Nanobody design against a Clostridium G39P-domain protein

The target is a replicative helicase inhibitor G39P N-terminal domain-containing protein from an unclassified Clostridium.

Target sequence, possibly one domain of the protein: MNKEVFKEQMDILLIAYPNWRIKETDPTTMKVWYESLTENGFNDDNFPKVVKAYMTKECLPPTIASLIDCKKRNGLYEKKKPKLNFVYRDL

Starting nanobody, numbered sequentially along the chain: QVQLVESGGGLVRPGGSLRLSCAASGSSIKNLIMGWYRQAPGKQRELVARIFTNGITNYADSVKGRFTISRDNAKNAVYLQMNSLKPEDTAVYYCNAIDARSGREDYWGQGTQVTVSS

A model of the two together, with the target as the first chain:
């Protein structure tokens, strides 16, 4: 996942859930969140969609587990490798 | 730097309507969390309405069902439609923008006066 996308979506959640007691300024905390979400199939395409779905239904601040559950409940999995792997390169 | 200019304030009778506009320049609002705040004399500034970049909206309980925030990314503007106005809605209304990509820096307009009086 792109770090700029991660940061933007985390900041949206911080504004939406002002009682969230995450240590957002601690680099170790944010590294754990970034790595845990990336390792659990969050990418630039699905993370914003999961954040929107979470904000629509959930009154409590997120956890890593609740975001993973929201992704699963909404079927927002990462794309599998394409059957045809031809990639148009931007020159 | 984002610059915000509010318009559409004025004097209106109770039960009337006003539409506030906030024109933004210096950055595209499609990437900004936009909001309206108000401040009455002798009171703290309070959030009235917010629209996130993903389209989710929040409203103060005192304005739910009467006020509607909207954005027009093509015109680079945000609006507050205010219906069923009450004397308690009298305040200076401020447009606010938050850039979630740059450490949540915020930007403020200079405000527009709304007066609801007989």
């Amino acid at each position: 996942m792109n770090k700029e996308v991660f940061k933007e979506q985390m900041d949206i959640l911080l504004i939406a859930y002002p009682n969230w007691r995450i240590k957002e300024t601690d680099p170790t905390t944010m590294k754990v969140w970034y790595e845990s979400l990336t390792e659990n199939g969050f990418n630039d395409d699905n993370f914003p969609k999961v954040v929107k779905a979470y904000m629509t239904k959930e009154c409590l601040p997120p956890t890593i587990a609740s975001l993973i559950d929201c992704k699963k409940r909404n079927g927002l999995y990462e794309k599998k490798k394409p059957k045809l792997n031809f990639v148009y390169r931007d020159l | 730097q984002v610059q915000l200019v509010e318009s559409g304030g004025g004097l209106v009778r109770p039960g009337g309507s006003l539409r506030l506009s906030c024109a933004a320049s210096g950055s595209s609002i499609k990437n900004l969390i936009m909001g309206w705040y108000r401040q009455a004399p002798g009171k703290q500034r309070e959030l009235v309405a917010r629209i996130f970049t993903n389209g989710i909206t929040n409203y103060a309980d005192s304005v739910k069902g009467r006020f509607t925030i909207s954005r027009d990314n093509a015109k680079n503007a945000v609006y507050l439609q205010m219906n069923s106005l009450k004397p308690e809605d009298t305040a200076v209304y401020y447009c606010n923008a938050i850039d979630a990509r740059s450490g949540r820096e915020d930007y403020w307009g200079q405000g527009t006066q709304v007066t609801v009086s007989s």

All structures and binding effects described here are computed, and only experiments could confirm them.

1. The first mutant is F52L/A100F. In the nanobody's CDR2, F52 lies against target I12, I15, A16 and M55, while A100 in CDR3 only grazes target K7, E8 and D11. The mutant is a far poorer predicted binder, so the starting design remains the parent sequence. With no reliable binding pose, new contacts cannot be assigned. Either shrinking a side chain on a hydrophobic patch or placing a ring beside charged residues could be responsible.

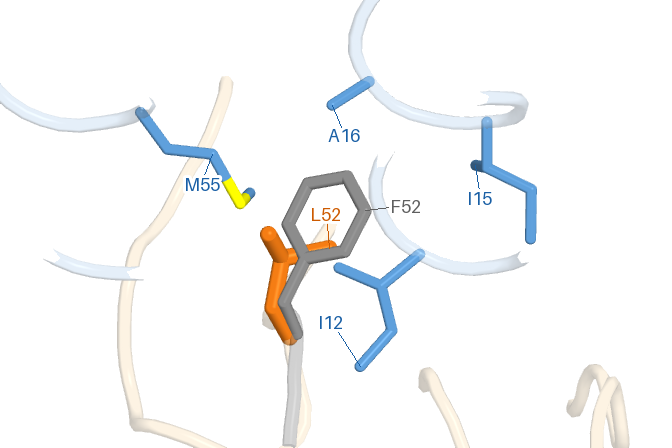
F52L is overlaid on the earlier pose near target I12, I15, A16 and M55, with the old side chain gray, the new one orange and target residues blue. These views use one predicted model apiece and draw its polar contacts as dashes; the text goes by what most predictions agree on, which may be fewer bonds.

2. A100K replaces the alanine at the edge of target K7, E8 and D11. The result is a better predicted binder and becomes the parent sequence. K100 packs against target D11 and I15 and forms a salt bridge with D11, while binder R104 gives up D11 and binder R101 leaves target E8. Lysine probably suits this spot because its carbon chain can cover isoleucine while its amine pairs with aspartate.

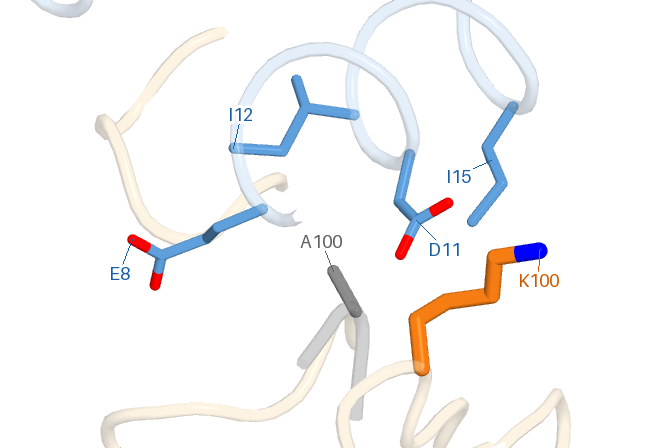
A100K is shown with target E8, D11, I12 and I15.

3. F52L now comes alone, removing the ring that covers target I12, I15, A16 and M55. This is a much poorer predicted binder, with no dependable pose, and is dropped. Leucine is also hydrophobic, so the patch appears to need the size or flat face of phenylalanine. This replacement could by itself account for mutant 1.

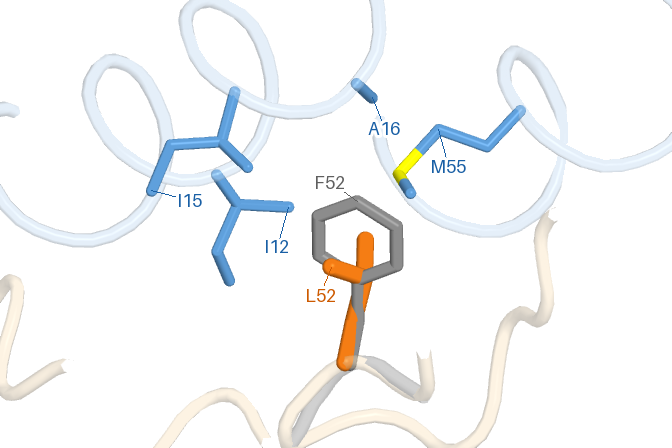
F52L is overlaid on the earlier pose beside target I12, I15, A16 and M55.

4. D99I/E105K changes two acidic CDR3 residues, neither in steady contact with the target. A better predicted binder emerges, and both replacements enter the parent sequence. The new side chains also stay off the target, but binder K100 gains a salt bridge to target E24. Removing negative charge may help the loop approach this acidic area, although the two contributions cannot be separated.

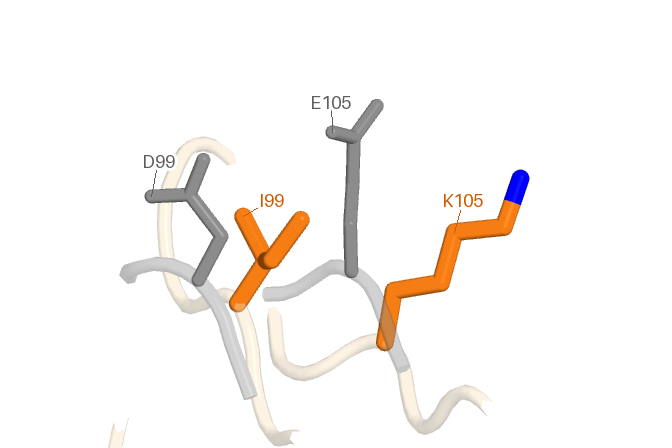
D99I/E105K is shown, with no target residue close enough to draw.

5. In I29V/I56V/I99S/K105R, only binder I56 of CDR2 starts with steady contacts, to target K52 and M55. The mutant is about equal as a predicted binder, and the parent sequence stays. V56 keeps both contacts, the other three positions still make none, and the bridge from binder K100 to target E24 disappears. The replacements may each be mild, or their effects may cancel.

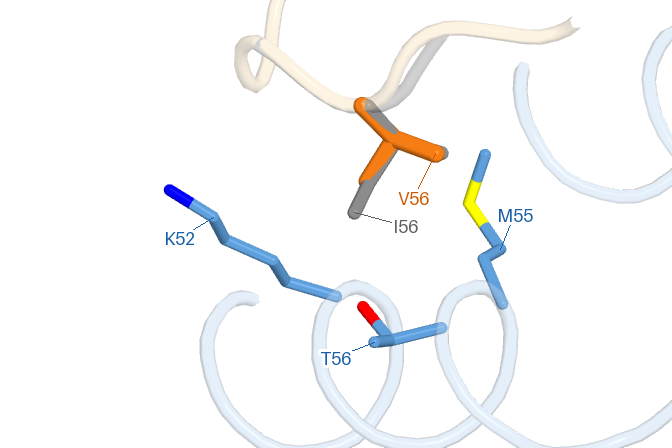
I56V is shown with target K52, M55 and T56.

6. T53L enlarges a CDR2 threonine that just brushes target I12. It gives a far poorer predicted binder and is discarded. No convincing pose is found, so contacts offer no explanation. In this sequence background, the loop may be unable to accommodate leucine next to binder F52.

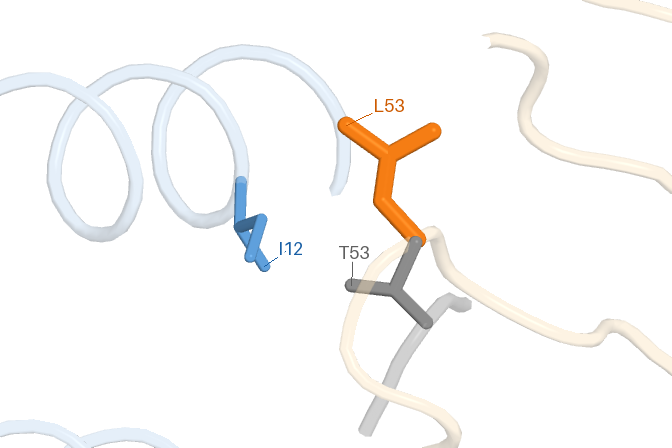
T53L is shown with target I12.

7. I56M replaces the branched side chain resting on target K52 and M55. The mutant is a poorer predicted binder, leaving the parent sequence unchanged. M56 holds both contacts and also reaches target T56. Binder N54 shifts its packing from target K52 to I12, and binder R104 picks up target I15. Touching more residues is evidently no guarantee of improvement, and a long, flexible methionine may fit less well than a compact side chain.

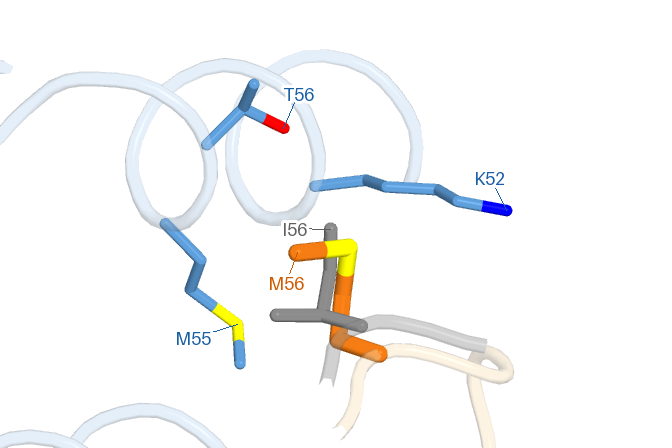
I56M is shown with target K52, M55 and T56.

8. I56V/R101K shortens the binder residue on target K52 and M55 and replaces R101, which now makes a backbone hydrogen bond to target K7. This pair makes a better predicted binder and is carried forward. V56 and K101 preserve the same contacts, which leaves the gain unexplained. Valine also appeared in the neutral mutant 5, so it seems tolerated, but neither replacement can claim the credit.

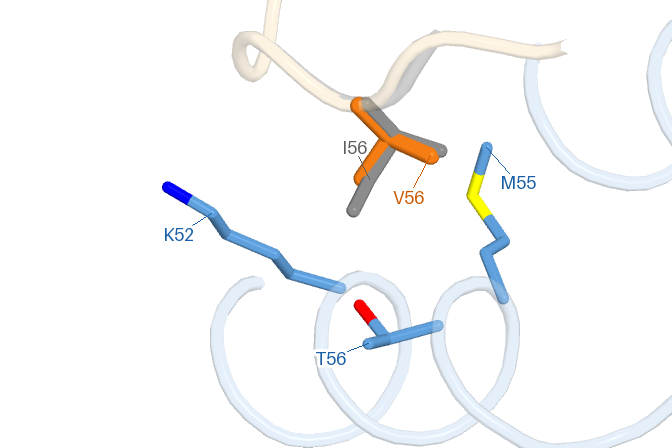
I56V is shown beside target K52, M55 and T56.

9. I33L/F52D/V56N/K100Y touches all three CDRs. Binder I33 contacts target I15, F52 covers target I15, A16 and M55, and V56 meets target K52 and M55. Binder K100 packs on target D11, L14 and I15 and bridges to D11 and E24. The combination is a far poorer predicted binder, lacks a credible pose and is not kept. Polar groups on the hydrophobic patch and the loss of the lysine's charge are both plausible causes.

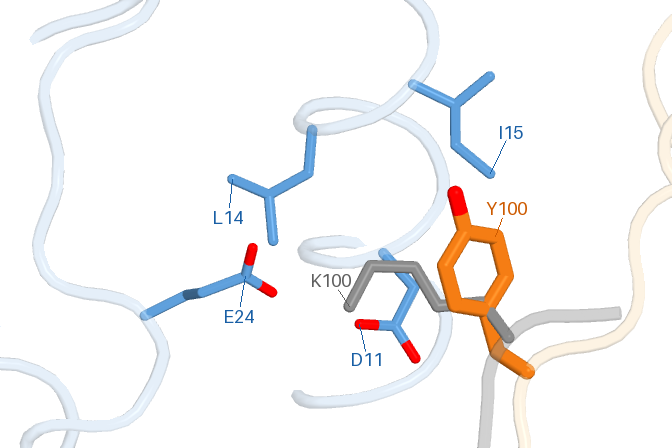
K100Y is overlaid on the earlier pose near target D11, L14, I15 and E24.

10. Next is R50Y/F52I/V56A/I98S. Binder R50, F52 and I98 all contact target I15, with F52 also on target A16 and M55, and V56 on target K52 and M55. Again the parent sequence stands, as this is a much poorer predicted binder with no trustworthy pose. Three side chains shrink at once, probably leaving the hydrophobic surface poorly covered. A tyrosine at binder position 50 does not rescue the combination.

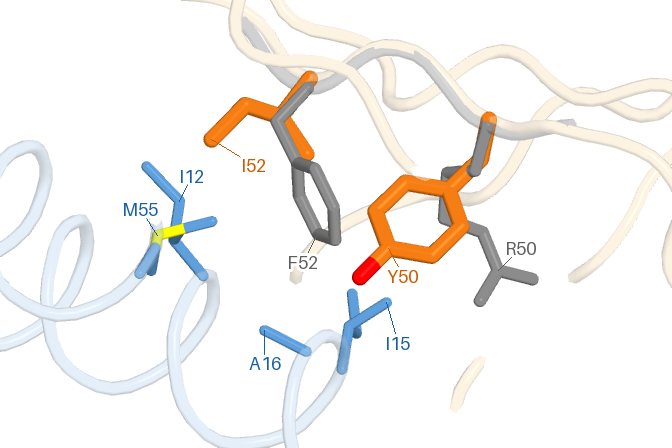
F52I and R50Y are overlaid on the earlier pose with target I12, I15, A16 and M55.

11. I33L/F52H/T53Y/I98V alters three binder residues around target I15, namely I33, F52 and I98, along with T53 at the fringe of target I12. A far poorer predicted binder results, without a well-defined pose, and it is set aside. Histidine retains a ring but is smaller and more polar than phenylalanine. That may matter, though the other replacements prevent a firm conclusion.

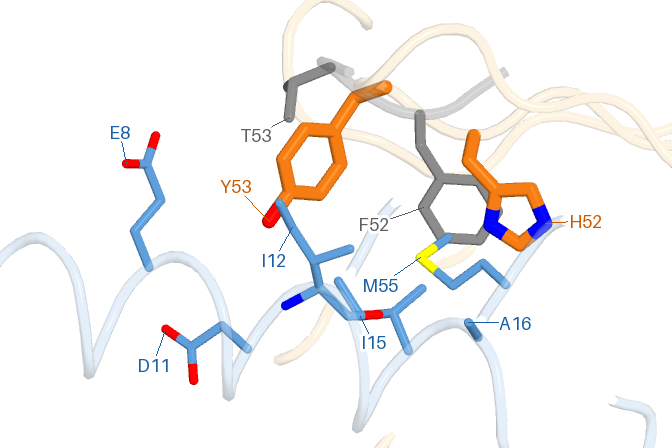
F52H and T53Y are shown with target E8, D11, I12, I15, A16 and M55.

12. I33L/S102G changes a CDR1 residue touching target I15 and a CDR3 serine with no lasting contact. The mutant is a far poorer predicted binder and is dropped. L33 still meets I15, but binder R50 and I98 lose it, and binder K100 loses its bridge to target D11. Glycine may loosen CDR3, or leucine may disturb its neighbors.

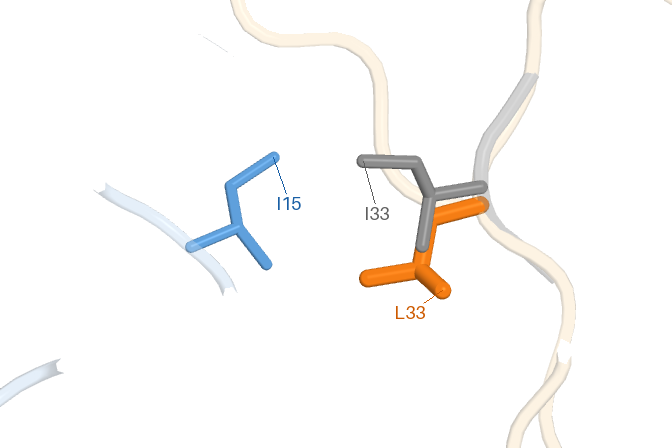
I33L is shown with target I15.

13. N31P/I33L/T53L/D106S combines four replacements. Binder I33 rests on target I15 and T53 skims target I12, while N31 and D106 make no steady contact. Together they yield a better predicted binder, the new parent sequence. L33 keeps I15, and L53 packs against target E8. In CDR1, binder K30 gains a bridge to E8 and binder L32 settles on target D11 and I15. Meanwhile binder R50 leaves I15, and binder K100 leaves target L14 and I15. Proline may reshape CDR1, but no replacement is isolated here. T53L was harmful alone, so its effect apparently depends on the surrounding sequence.

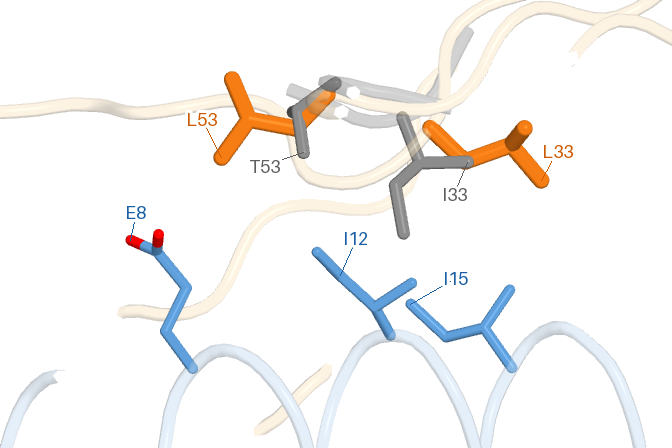
I33L and T53L are shown with target E8, I12 and I15.

14. F52S/L53V trims adjacent CDR2 residues, the first on target I15, A16 and M55 and the second on target E8. This much poorer predicted binder has no reliable pose and is not retained. Serine can cover little of the hydrophobic patch, and the result fits every earlier loss of F52, although L53V may contribute.

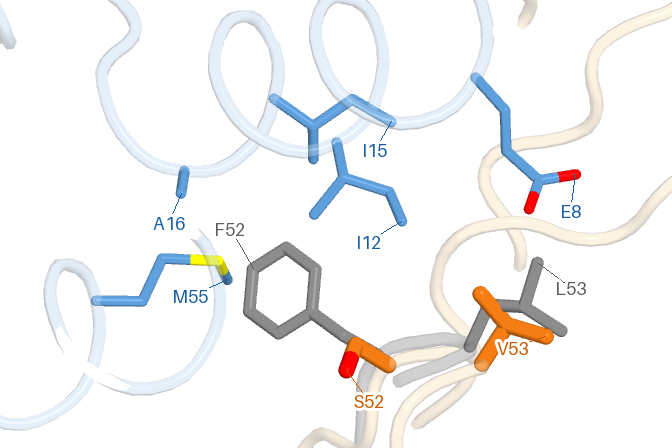
F52S/L53V is overlaid on the earlier pose near target E8, I12, I15, A16 and M55.

15. In L33I/K100L/S102G/K105R, binder L33 starts on target I15, and K100 packs and pairs with target D11. Binder S102 and K105 have no steady partners. The mutant is a far poorer predicted binder, so the parent sequence holds. I33 keeps I15 and L100 still touches D11, but the salt bridge is gone and binder R104 loses target L14. The missing charge is a likely cause. S102G is also suspect, since it appeared in mutant 12, but it is never tested alone.

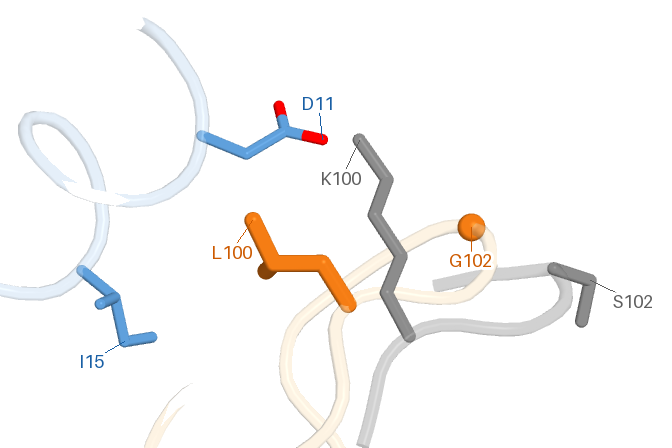
K100L and S102G are shown with target D11 and I15, with the old binder overlaid on the new pose.

16. I98W/R104F puts two aromatic residues into CDR3. Binder I98 contacts target I15, while R104 lies along target D11, L14 and I15 and bridges to D11 and E24. The outcome is a poorer predicted binder, which is discarded. W98 keeps I15 and F104 keeps L14 and I15, but both arginine salt bridges vanish. Binder K30 also loses its bridge to target E8, while binder N54 gains target I12. Added hydrophobic bulk seems not to compensate for the lost charge pairs.

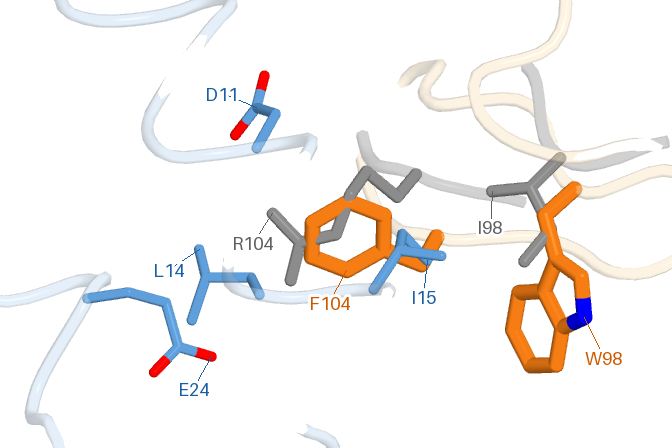
R104F and I98W are shown with target D11, L14, I15 and E24.

17. K30P/K100L removes two binder lysines, which form salt bridges with target E8 and D11 respectively. The parent sequence is kept over this poorer predicted binder. P30 has no stable contact, and L100 only grazes target K7 and D11. The lost bridges probably matter, though proline could also alter the CDR1 backbone.

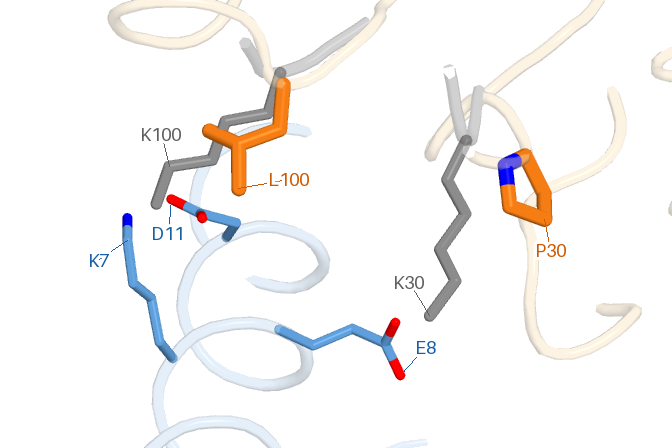
K100L and K30P are shown with target K7, E8 and D11.

18. V56I/R104K makes two conservative replacements. Binder V56 sits on target K52 and M55, and R104 contacts target D11, L14 and I15, with bridges to D11 and E24. This is a poorer predicted binder and is not adopted. I56 keeps its partners, and K104 preserves both bridges and the packing on D11 and I15, but loses L14. Arginine's greater reach may be useful here, although the return to isoleucine could share the blame.

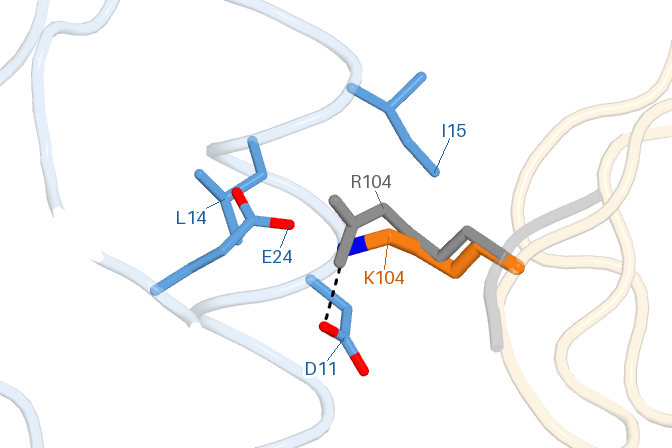
R104K is shown with target D11, L14, I15 and E24.

The best design overall is mutant 13, which carries N31P/I33L/T53L/I56V/D99I/A100K/R101K/E105K/D106S. It is a far better predicted binder than the starting nanobody, and its interface is modelled with confidence.

Final sequence: QVQLVESGGGLVRPGGSLRLSCAASGSSIKPLLMGWYRQAPGKQRELVARIFLNGVTNYADSVKGRFTISRDNAKNAVYLQMNSLKPEDTAVYYCNAIIKKSGRKSYWGQGTQVTVSS

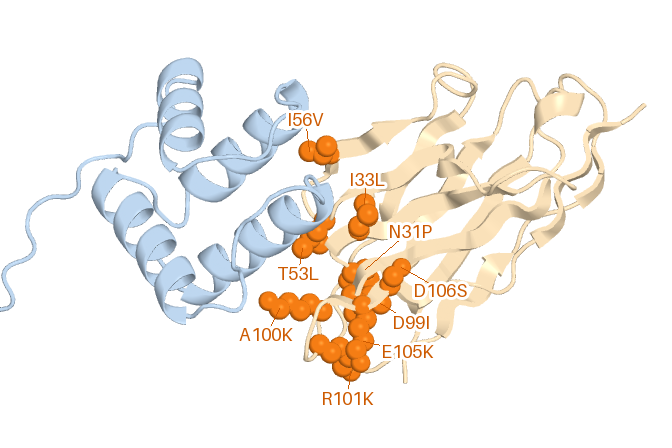
The final complex is shown with the target pale blue, the binder pale orange and side chains that differ from the start as orange spheres.

The predictions favor a binder that covers the target's helical hydrophobic patch and pairs with the acidic residues beside it. Binder F52 is central, lying across target I15, A16 and M55, and every mutant lacking it loses a reliable pose. The aliphatic binder residues L32, L33 and I98 complete the packing around target I15. A compact branched residue such as valine suits binder position 56, against target K52 and M55, while binder N54 adds a backbone hydrogen bond to target K52.

On the acidic side, long positive side chains are favored: binder K30 for target E8, K100 for target D11, and R104 for target D11 and E24, with additional packing on target L14 and I15. Fewer acidic residues in CDR3 also appear helpful.

The predictions argue against smaller or polar residues at binder position 52, methionine at 56 and, less directly, the exchange of these positive charges for hydrophobic groups. Glycine at binder position 102 deserves caution. Leucine at binder position 53, which packs on target E8, is supported only alongside the other replacements in the final design.